# Substitutions in a nanobody against the DnaA helix-turn-helix

The target is the DnaA protein helix-turn-helix from Bosea lathyri.

Target sequence: MGLQVNARLQHEIALMAARFRVEPEDIVGRSRLRMAGKARRAVWSRLVTRYPGGAFGIAALAQMFDRTPEAIRRGIEHHRSKRKYWKRPKTRKGKPS

Starting binder, a nanobody numbered sequentially along its chain: QVQLVESGGRLVQTGGSLRLSCAASGDTSNIVSMGWFRQAPGKEREFVAAILGVDDEPYYADSVAGRFTISRDNAKNTVALQMNSLKPEDTAIYYCAAFKSRGPFRVETYWGQGTQVTVSS

Structure prediction before any mutation:
């Protein structure tokens, strides 16, 4: 995994762990804590949305988190269906990531 | 192992501006990103802004986007938060956070002691 890809992944894990008050290990692993599941799905959704172009596609996330592609897809869909309770990044044009 | 010291919090009027600063010291190797969280009395701590160390990509909560700007000085391991158009709702203790990598999927979080920002009407 390249240096920039690692940094982006670690940043999102740490940020969501802090926002949902769980440990980074709960996001990375298979913790069944409700807030860990929420944080993990947010990490997947944010990576796919912010970094289009394949580095964080469904297959890549599945490999990184040791899940099936369908589990990743369902998790992202679940998160997006609940987003009225989360603020999402602005969609206006700005600095590219 | 990482010490974070915030500064710059004070009383300001609605519509005013304020700049917070956070300096990291100690073992600052492998800090992936730094940012700001805040906690108002009787509320849970909330994310404000963060900046990714590798490319200075900024991240903002919707409530502050367009009013706050996060920036970084790599030479001093310092992160700053420029806060404009301040509202009473921005009143909180602002905490600096640093996220340090301990491996491919392992990150430690370090917190400062906080700096108080009060926005009067």
């Amino acid at each position: 995994m390249g240096l920039q890809v690692n940094a982006r992944l670690q940043h999102e894990i740490a940020l969501m762990a802090a926002r949902f008050r769980v440990e980074p290990e709960d996001i990375v692993g298979r913790s069944r804590l409700r807030m860990a599941g929420k944080a993990r799905r947010a990490v997947w959704s944010r990576l796919v949305t912010r970094y289009p172009g394949g580095a964080f596609g469904i297959a890549a996330l599945a490999q990184m988190f040791d899940r099936t592609p369908e589990a990743i897809r369902r998790g992202i869909e679940h998160h997006r269906s609940k987003r009225k309770y989360w603020k999402r990044p602005k969609t206006r044009k700005g600095k590219p990531s | 192992q990482v010490q974070l010291v915030e500064s710059g919090g004070r009383l300001v009027q609605t519509g005013g501006s304020l700049r917070l600063s956070c300096a990291a010291s100690g073992d600052t190797s492998n800090i992936v990103s730094m940012g700001w969280f805040r906690q108002a009395p009787g509320k849970e701590r909330e994310f404000v802004a963060a900046i990714l160390g590798v490319d200075d990509e900024p991240y903002y909560a919707d409530s502050v986007a367009g009013r706050f700007t996060i920036s970084r000085d790599n030479a001093k391991n310092t992160v700053a938060l420029q806060m404009n158009s301040l509202k009473p709702e921005d009143t909180a203790i602002y905490y600096c956070a640093a996220f340090k990598s301990r491996g491919p999927f392992r990150v430690e979080t370090y917190w400062g002691q906080g700096t108080q920002v009060t926005v009067s009407s």

Every structure and every binding outcome described here was computed, and none was measured.

**Round 1.** L52W+P104N changed two loops of the starting design, the first parent. Binder L52, in CDR2, packed against target A7 and H11; binder P104, in CDR3, made a backbone hydrogen bond to target Q10. The pair was classified as affinity-reducing by prediction, and strongly so. The model gave no reliable placement for either new side chain, so contacts cannot explain the loss. Tryptophan's extra bulk at 52 may have been hard to fit, but the pair was not separated. The parent stayed as it was.

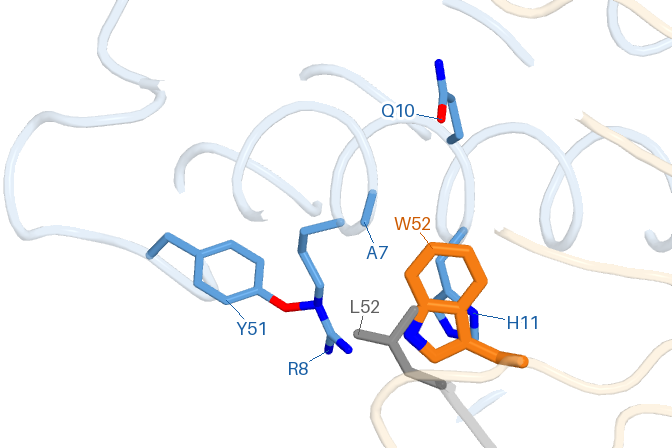
L52W, with the old side chain in gray, the new one in orange and target residues, including A7 and H11, in blue. Here and below, any dashes link polar atoms that lie close in one sampled model; the text goes by what most predictions agree on, which may be fewer bonds.

**Round 2.** L52R+V54I altered two CDR2 residues. In the parent, L52 lay against target A7 and H11, and V54 against A7. Binding of the binder after L52R+V54I was predicted to be far worse than that of the parent, which was kept. Again neither new side chain was placed with confidence. A likely factor is the charge that arginine brought to a spot where a greasy leucine had met small A7.

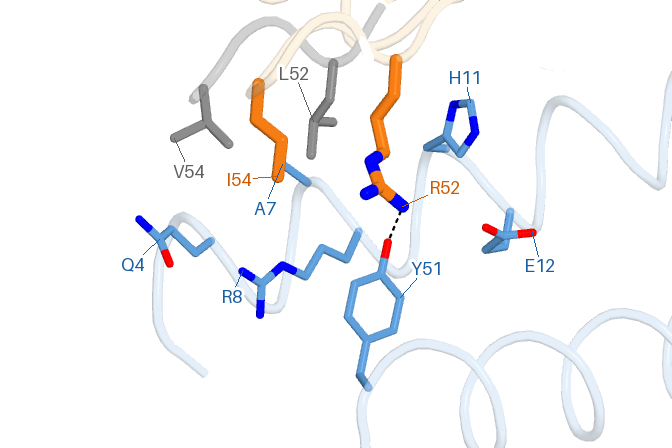
L52R and V54I, shown with target residues including Q4, A7 and H11.

**Round 3.** G103N was a single substitution in CDR3, where G103 made a backbone hydrogen bond to target Q10. For the binder carrying G103N, association with the target was predicted to be disfavored relative to the parent, which remained in place. N103 only grazed Q10, and nearby F105 lost its packing on target L9 and M64. Glycine has no side chain, so the added bulk of asparagine probably disturbed the loop's fit.

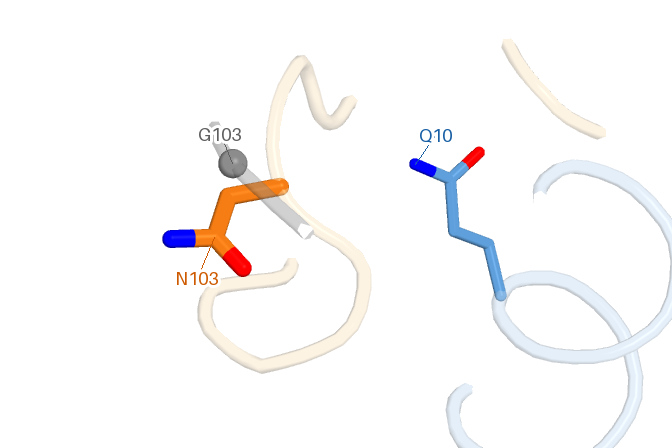
G103N beside target Q10.

**Round 4.** P58T replaced a CDR2 proline that came only marginally close to target R50. It is P58T whose consequences are reported here: predicted binding improved. T58 now made a backbone hydrogen bond to R50, which plausibly accounts for the gain. P58T was carried forward into the new parent.

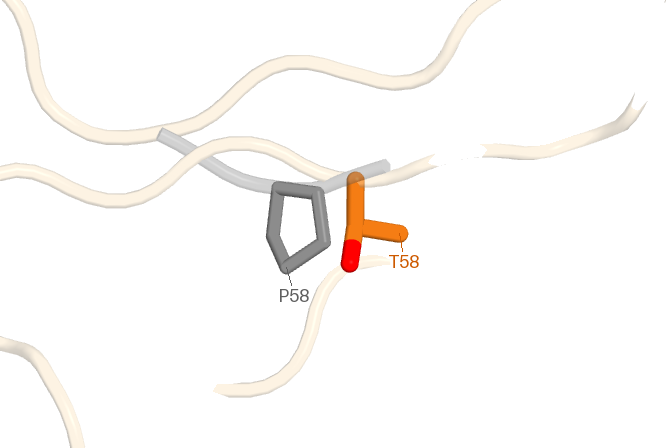
P58T, with no target residue close enough to be drawn.

**Round 5.** V32I+Y59R paired a CDR1 change with one in CDR2. V32 packed on target A7 and Q10; Y59 packed on H11 and R50 and hydrogen-bonded to Y51. The predicted effect on binding, judged against the parent, was neutral, and the pair was not carried forward. I32 packed on Q10 and H11. R59 formed a salt bridge with target E12 but sat close to R46 and R50, which are also positive. That attraction and repulsion may have roughly cancelled.

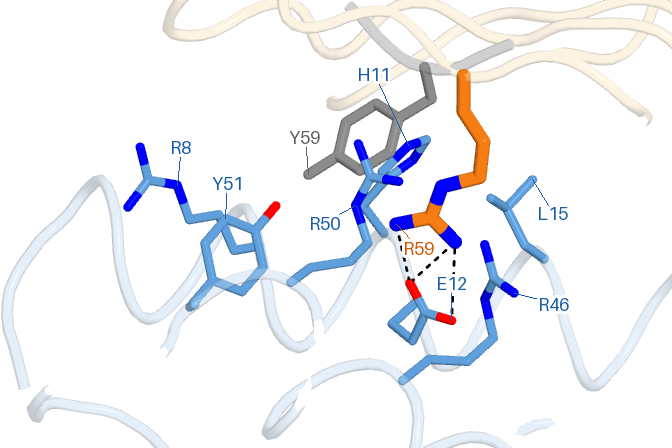
Y59R among target residues E12, R46, R50 and Y51.

**Round 6.** V32S+Y59M revisited both positions in the same parent, where V32 touched target A7 and Q10, and Y59 touched H11, R50 and Y51. For this variant the predicted affinity showed a large loss, so the parent stood. Neither new side chain had a dependable position. Serine is less greasy than valine, and methionine lacks tyrosine's ring and hydroxyl; either change could have contributed.

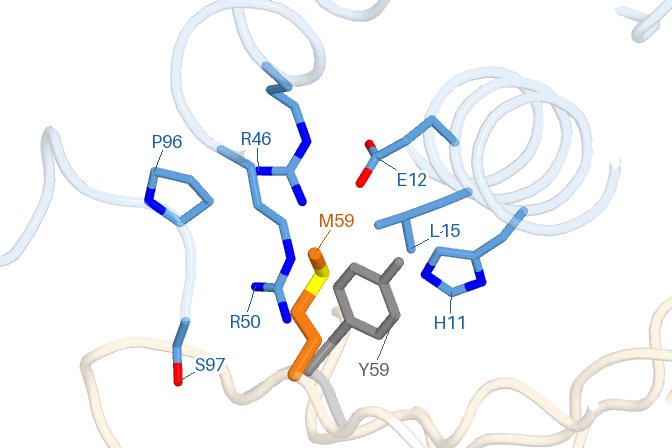
Y59M laid onto the earlier design's pose, near target H11, E12 and R50.

**Round 7.** D55E+T58E put two glutamates into CDR2. D55 had hydrogen-bonded to target Q4, and T58 had made its backbone hydrogen bond to R50. The predicted classification was affinity-reducing, by a large margin, and the parent was retained. E55 kept the bond to Q4 and gained a salt bridge with R8, yet E58 hardly met R50, and neighboring E57 lost its salt bridge with R50. That lost charge pair may have mattered, though the contacts do not fully explain so large a drop.

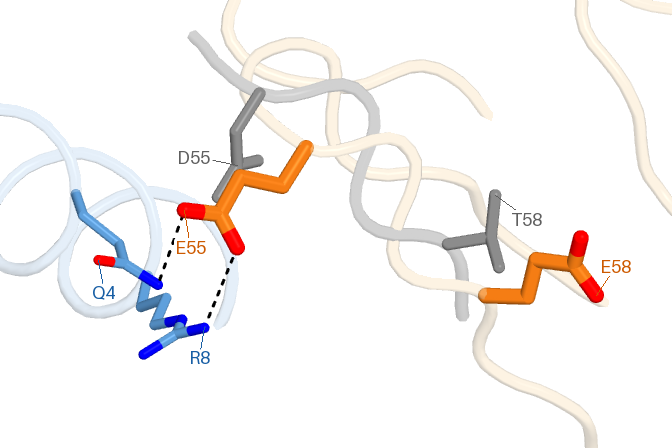
D55E and T58E, with target residues Q4 and R8.

**Round 8.** V54I+F105L exchanged greasy residues for greasy residues. V54 packed on target Q4, while F105, in CDR3, packed on L9, V28 and M64. Binding after V54I+F105L was predicted to be on par with that of the parent, which was left unchanged. I54 reached L3 as well as Q4; L105 kept L9 and V28 but lost M64. The small gain and small loss may have balanced.

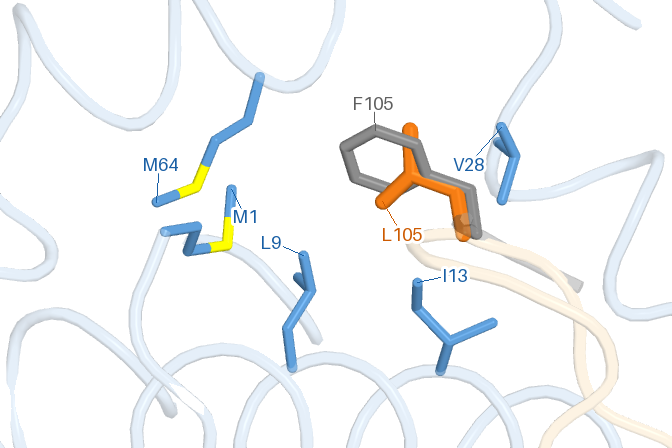
F105L among target residues L9, V28 and M64.

**Round 9.** T58S trimmed the CDR2 threonine whose backbone was hydrogen-bonded to target R50. For the binder carrying T58S, association with the target was predicted to be disfavored relative to the parent, which was kept. S58 had no lasting target contact, D55 lost its hydrogen bond to Q4, and F99 lost its packing on L15. Serine is one methyl group smaller than threonine, and that group may help hold the loop in place.

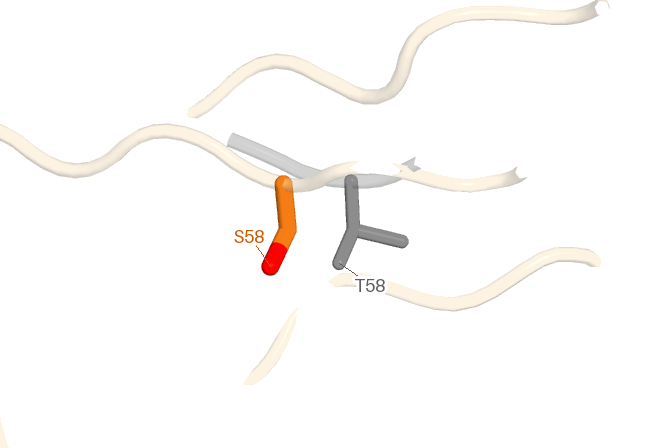
T58S, with no target residue close enough to be drawn.

**Round 10.** G53F+F105Y combined a CDR2 change with one in CDR3. G53 had no steady target contact; F105 packed on target L9, V28 and M64. With G53F+F105Y, predicted binding improved, and both substitutions were carried forward. F53 still made no steady contact, and Y105 kept the same three neighbors. Nearby, L52 gained packing on A7, and E57 gained packing on R50. These modest shifts do not clearly explain the gain, nor show which substitution supplied it.

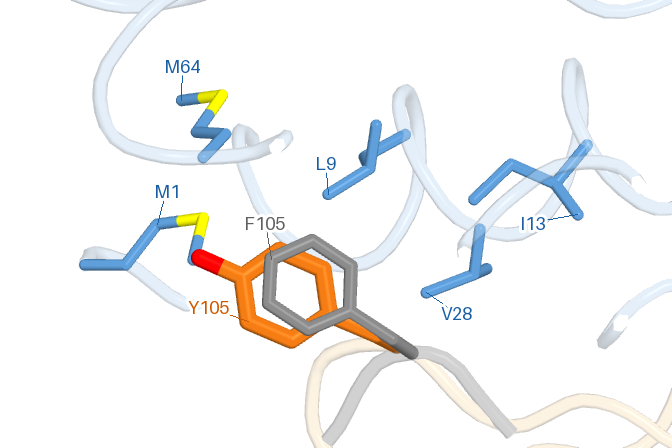
F105Y among target residues L9, V28 and M64.

**Round 11.** S33K+Y105H changed CDR1 and CDR3. S33 hydrogen-bonded to and packed on target H11; Y105 packed on L9, V28 and M64. Judged against the parent, the predicted effect on binding was a large reduction, so neither substitution was kept. Neither new side chain was confidently placed. Lysine is longer than serine and charged, and histidine is more polar than a greasy pocket would favor, so either could have hurt.

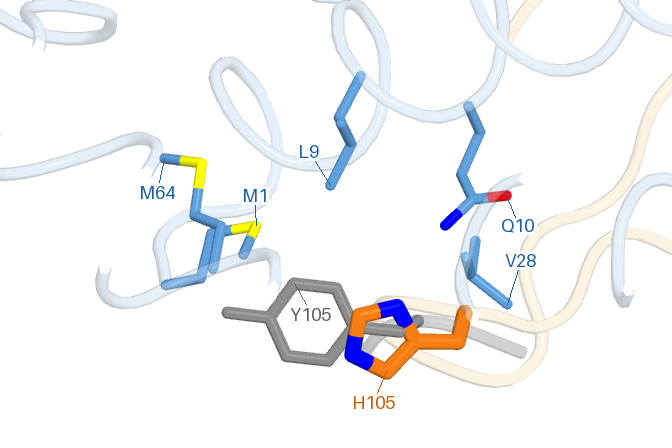
Y105H near target residues L9, V28 and M64.

**Round 12.** Y105L+E108K altered two CDR3 residues. Y105 packed on target L9, V28 and M64, whereas E108 had no steady contact. The variant showed a gain in predicted affinity, and both substitutions entered the new parent. L105 kept L9 and V28 but not M64, and K108 still touched nothing steadily. Elsewhere V32 lost Q10, D55 lost its hydrogen bond to Q4, and E57 lost a salt bridge with R8. The contacts therefore do not explain the improvement.

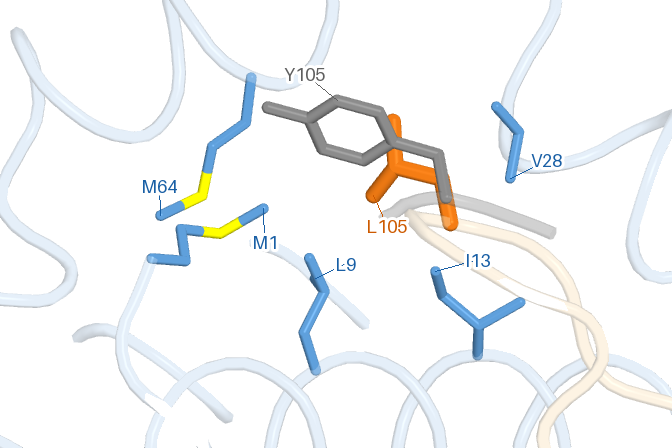
Y105L among target residues L9, V28 and M64.

**Round 13.** S101G+L105I again changed CDR3. S101 hydrogen-bonded to target Q10, and L105 packed on L9 and V28. The predicted classification was affinity-enhancing, and both substitutions were carried forward. G101 scarcely met Q10, but R106 gained a backbone hydrogen bond to it. I105 packed on L9, I13, V28 and F65, while Y59 lost its hydrogen bond to Y51. The fuller greasy contact at 105 is a plausible reason, though S101G may have helped.

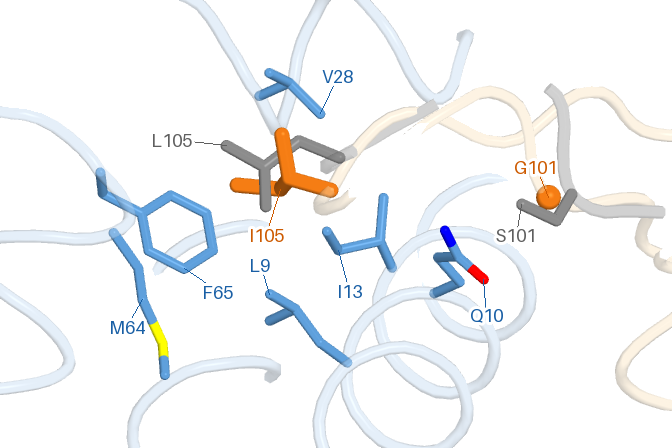
L105I and S101G, with target residues L9, Q10, I13, V28 and F65.

**Round 14.** F99M replaced a CDR3 phenylalanine that packed on target A14 and L15. Binding after F99M was predicted to be worse than that of the parent, which was retained. M99 kept A14 but lost L15. Methionine is greasy but has no aromatic ring, and the flat ring probably covered this surface better.

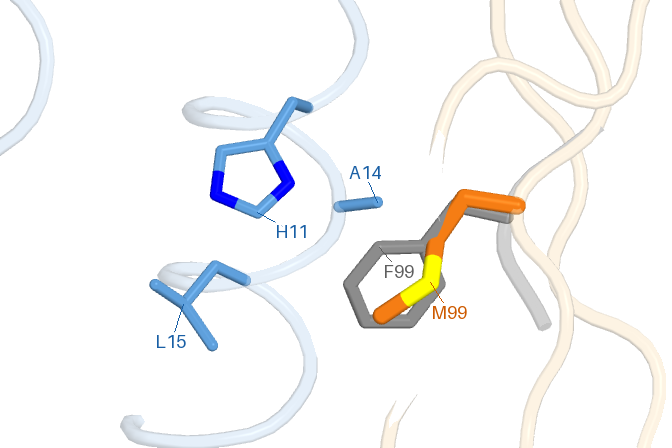
F99M beside target residues A14 and L15.

**Round 15.** Y59F+V107I made two conservative changes. Y59 packed on target H11 and R50; V107 packed on Q10, I13, A14 and P24. For this binder, association with the target was predicted to be disfavored relative to the parent, which stayed in place. Both new residues kept their predecessors' neighbors. The losses came elsewhere: E44's salt bridge with R21, I105's packing on F65 and R106's backbone bond to Q10. Isoleucine's extra bulk may have shifted the loop, but the pair leaves this open.

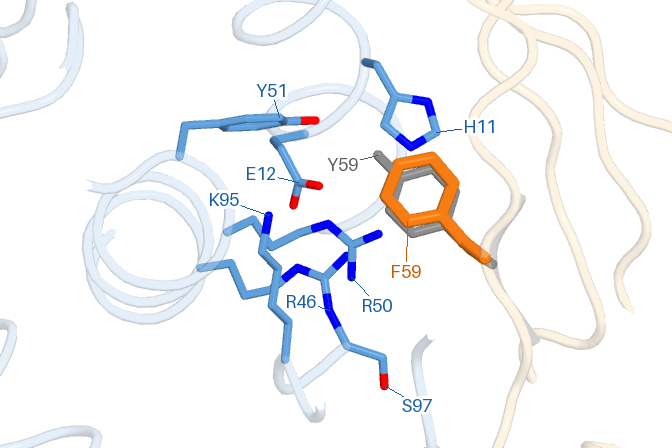
Y59F near target residues H11, R50 and Y51.

**Round 16.** T58P+I105F touched CDR2 and CDR3. T58 now made only slight contact with target K93, and I105 packed on L9, I13, V28 and F65. With T58P+I105F, predicted binding worsened, and the parent was kept. P58 had no steady contact. F105 met M1, L9, V28 and M64 but gave up I13 and F65, and R106 lost its backbone bond to Q10. The larger ring may have fitted less snugly than isoleucine.

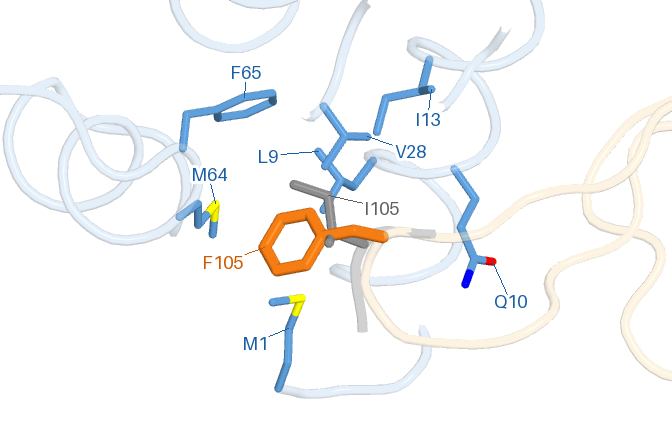
I105F among target residues L9, I13, V28, M64 and F65.

The best design overall was the one from round 13, carrying G53F+P58T+S101G+F105I+E108K relative to the start. Its binding was predicted to be far better than the starting design's.

Final binder: QVQLVESGGRLVQTGGSLRLSCAASGDTSNIVSMGWFRQAPGKEREFVAAILFVDDETYYADSVAGRFTISRDNAKNTVALQMNSLKPEDTAIYYCAAFKGRGPIRVKTYWGQGTQVTVSS

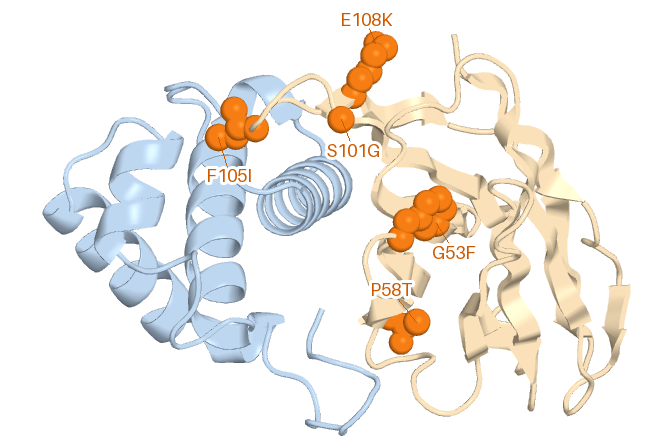
The whole final complex, with the target in pale blue, the binder in pale orange and the side chains that differ from the start as orange spheres.

**What this target wants from a binder**

The predictions favor a greasy CDR3 core. At 105, isoleucine sat best among target L9, I13, V28 and F65; leucine and the aromatics were workable, while histidine came with a large loss. Most of these swaps had partners, so the ranking is tentative. F99 is better supported: methionine alone weakened predicted binding at A14 and L15. G103 should stay small, since asparagine alone cost its backbone bond to target Q10.

In CDR2, leucine suits 52, beside H11; tryptophan and arginine both accompanied large losses, though always with a partner. Threonine at 58 beat proline and serine in single swaps, even though its bond to R50 did not last into the final design. Y59 is best kept: arginine was tolerated alongside V32I, but the methionine and phenylalanine variants fell behind.

The target's face is rich in positive charge, and acidic binder residues answer it: D55 pairs with R8, E57 with R50 and K95, and E44 with R21. Lengthening D55 to glutamate was not supported, though it was tried only alongside T58E. In CDR1, a small S33 suits H11, and a greasy residue seems preferable at 32. The things to avoid are bulk at 103, charge at 52 and polar groups at 105. The benefits of G53F, S101G and E108K remain unassigned, because each arrived with a change at 105.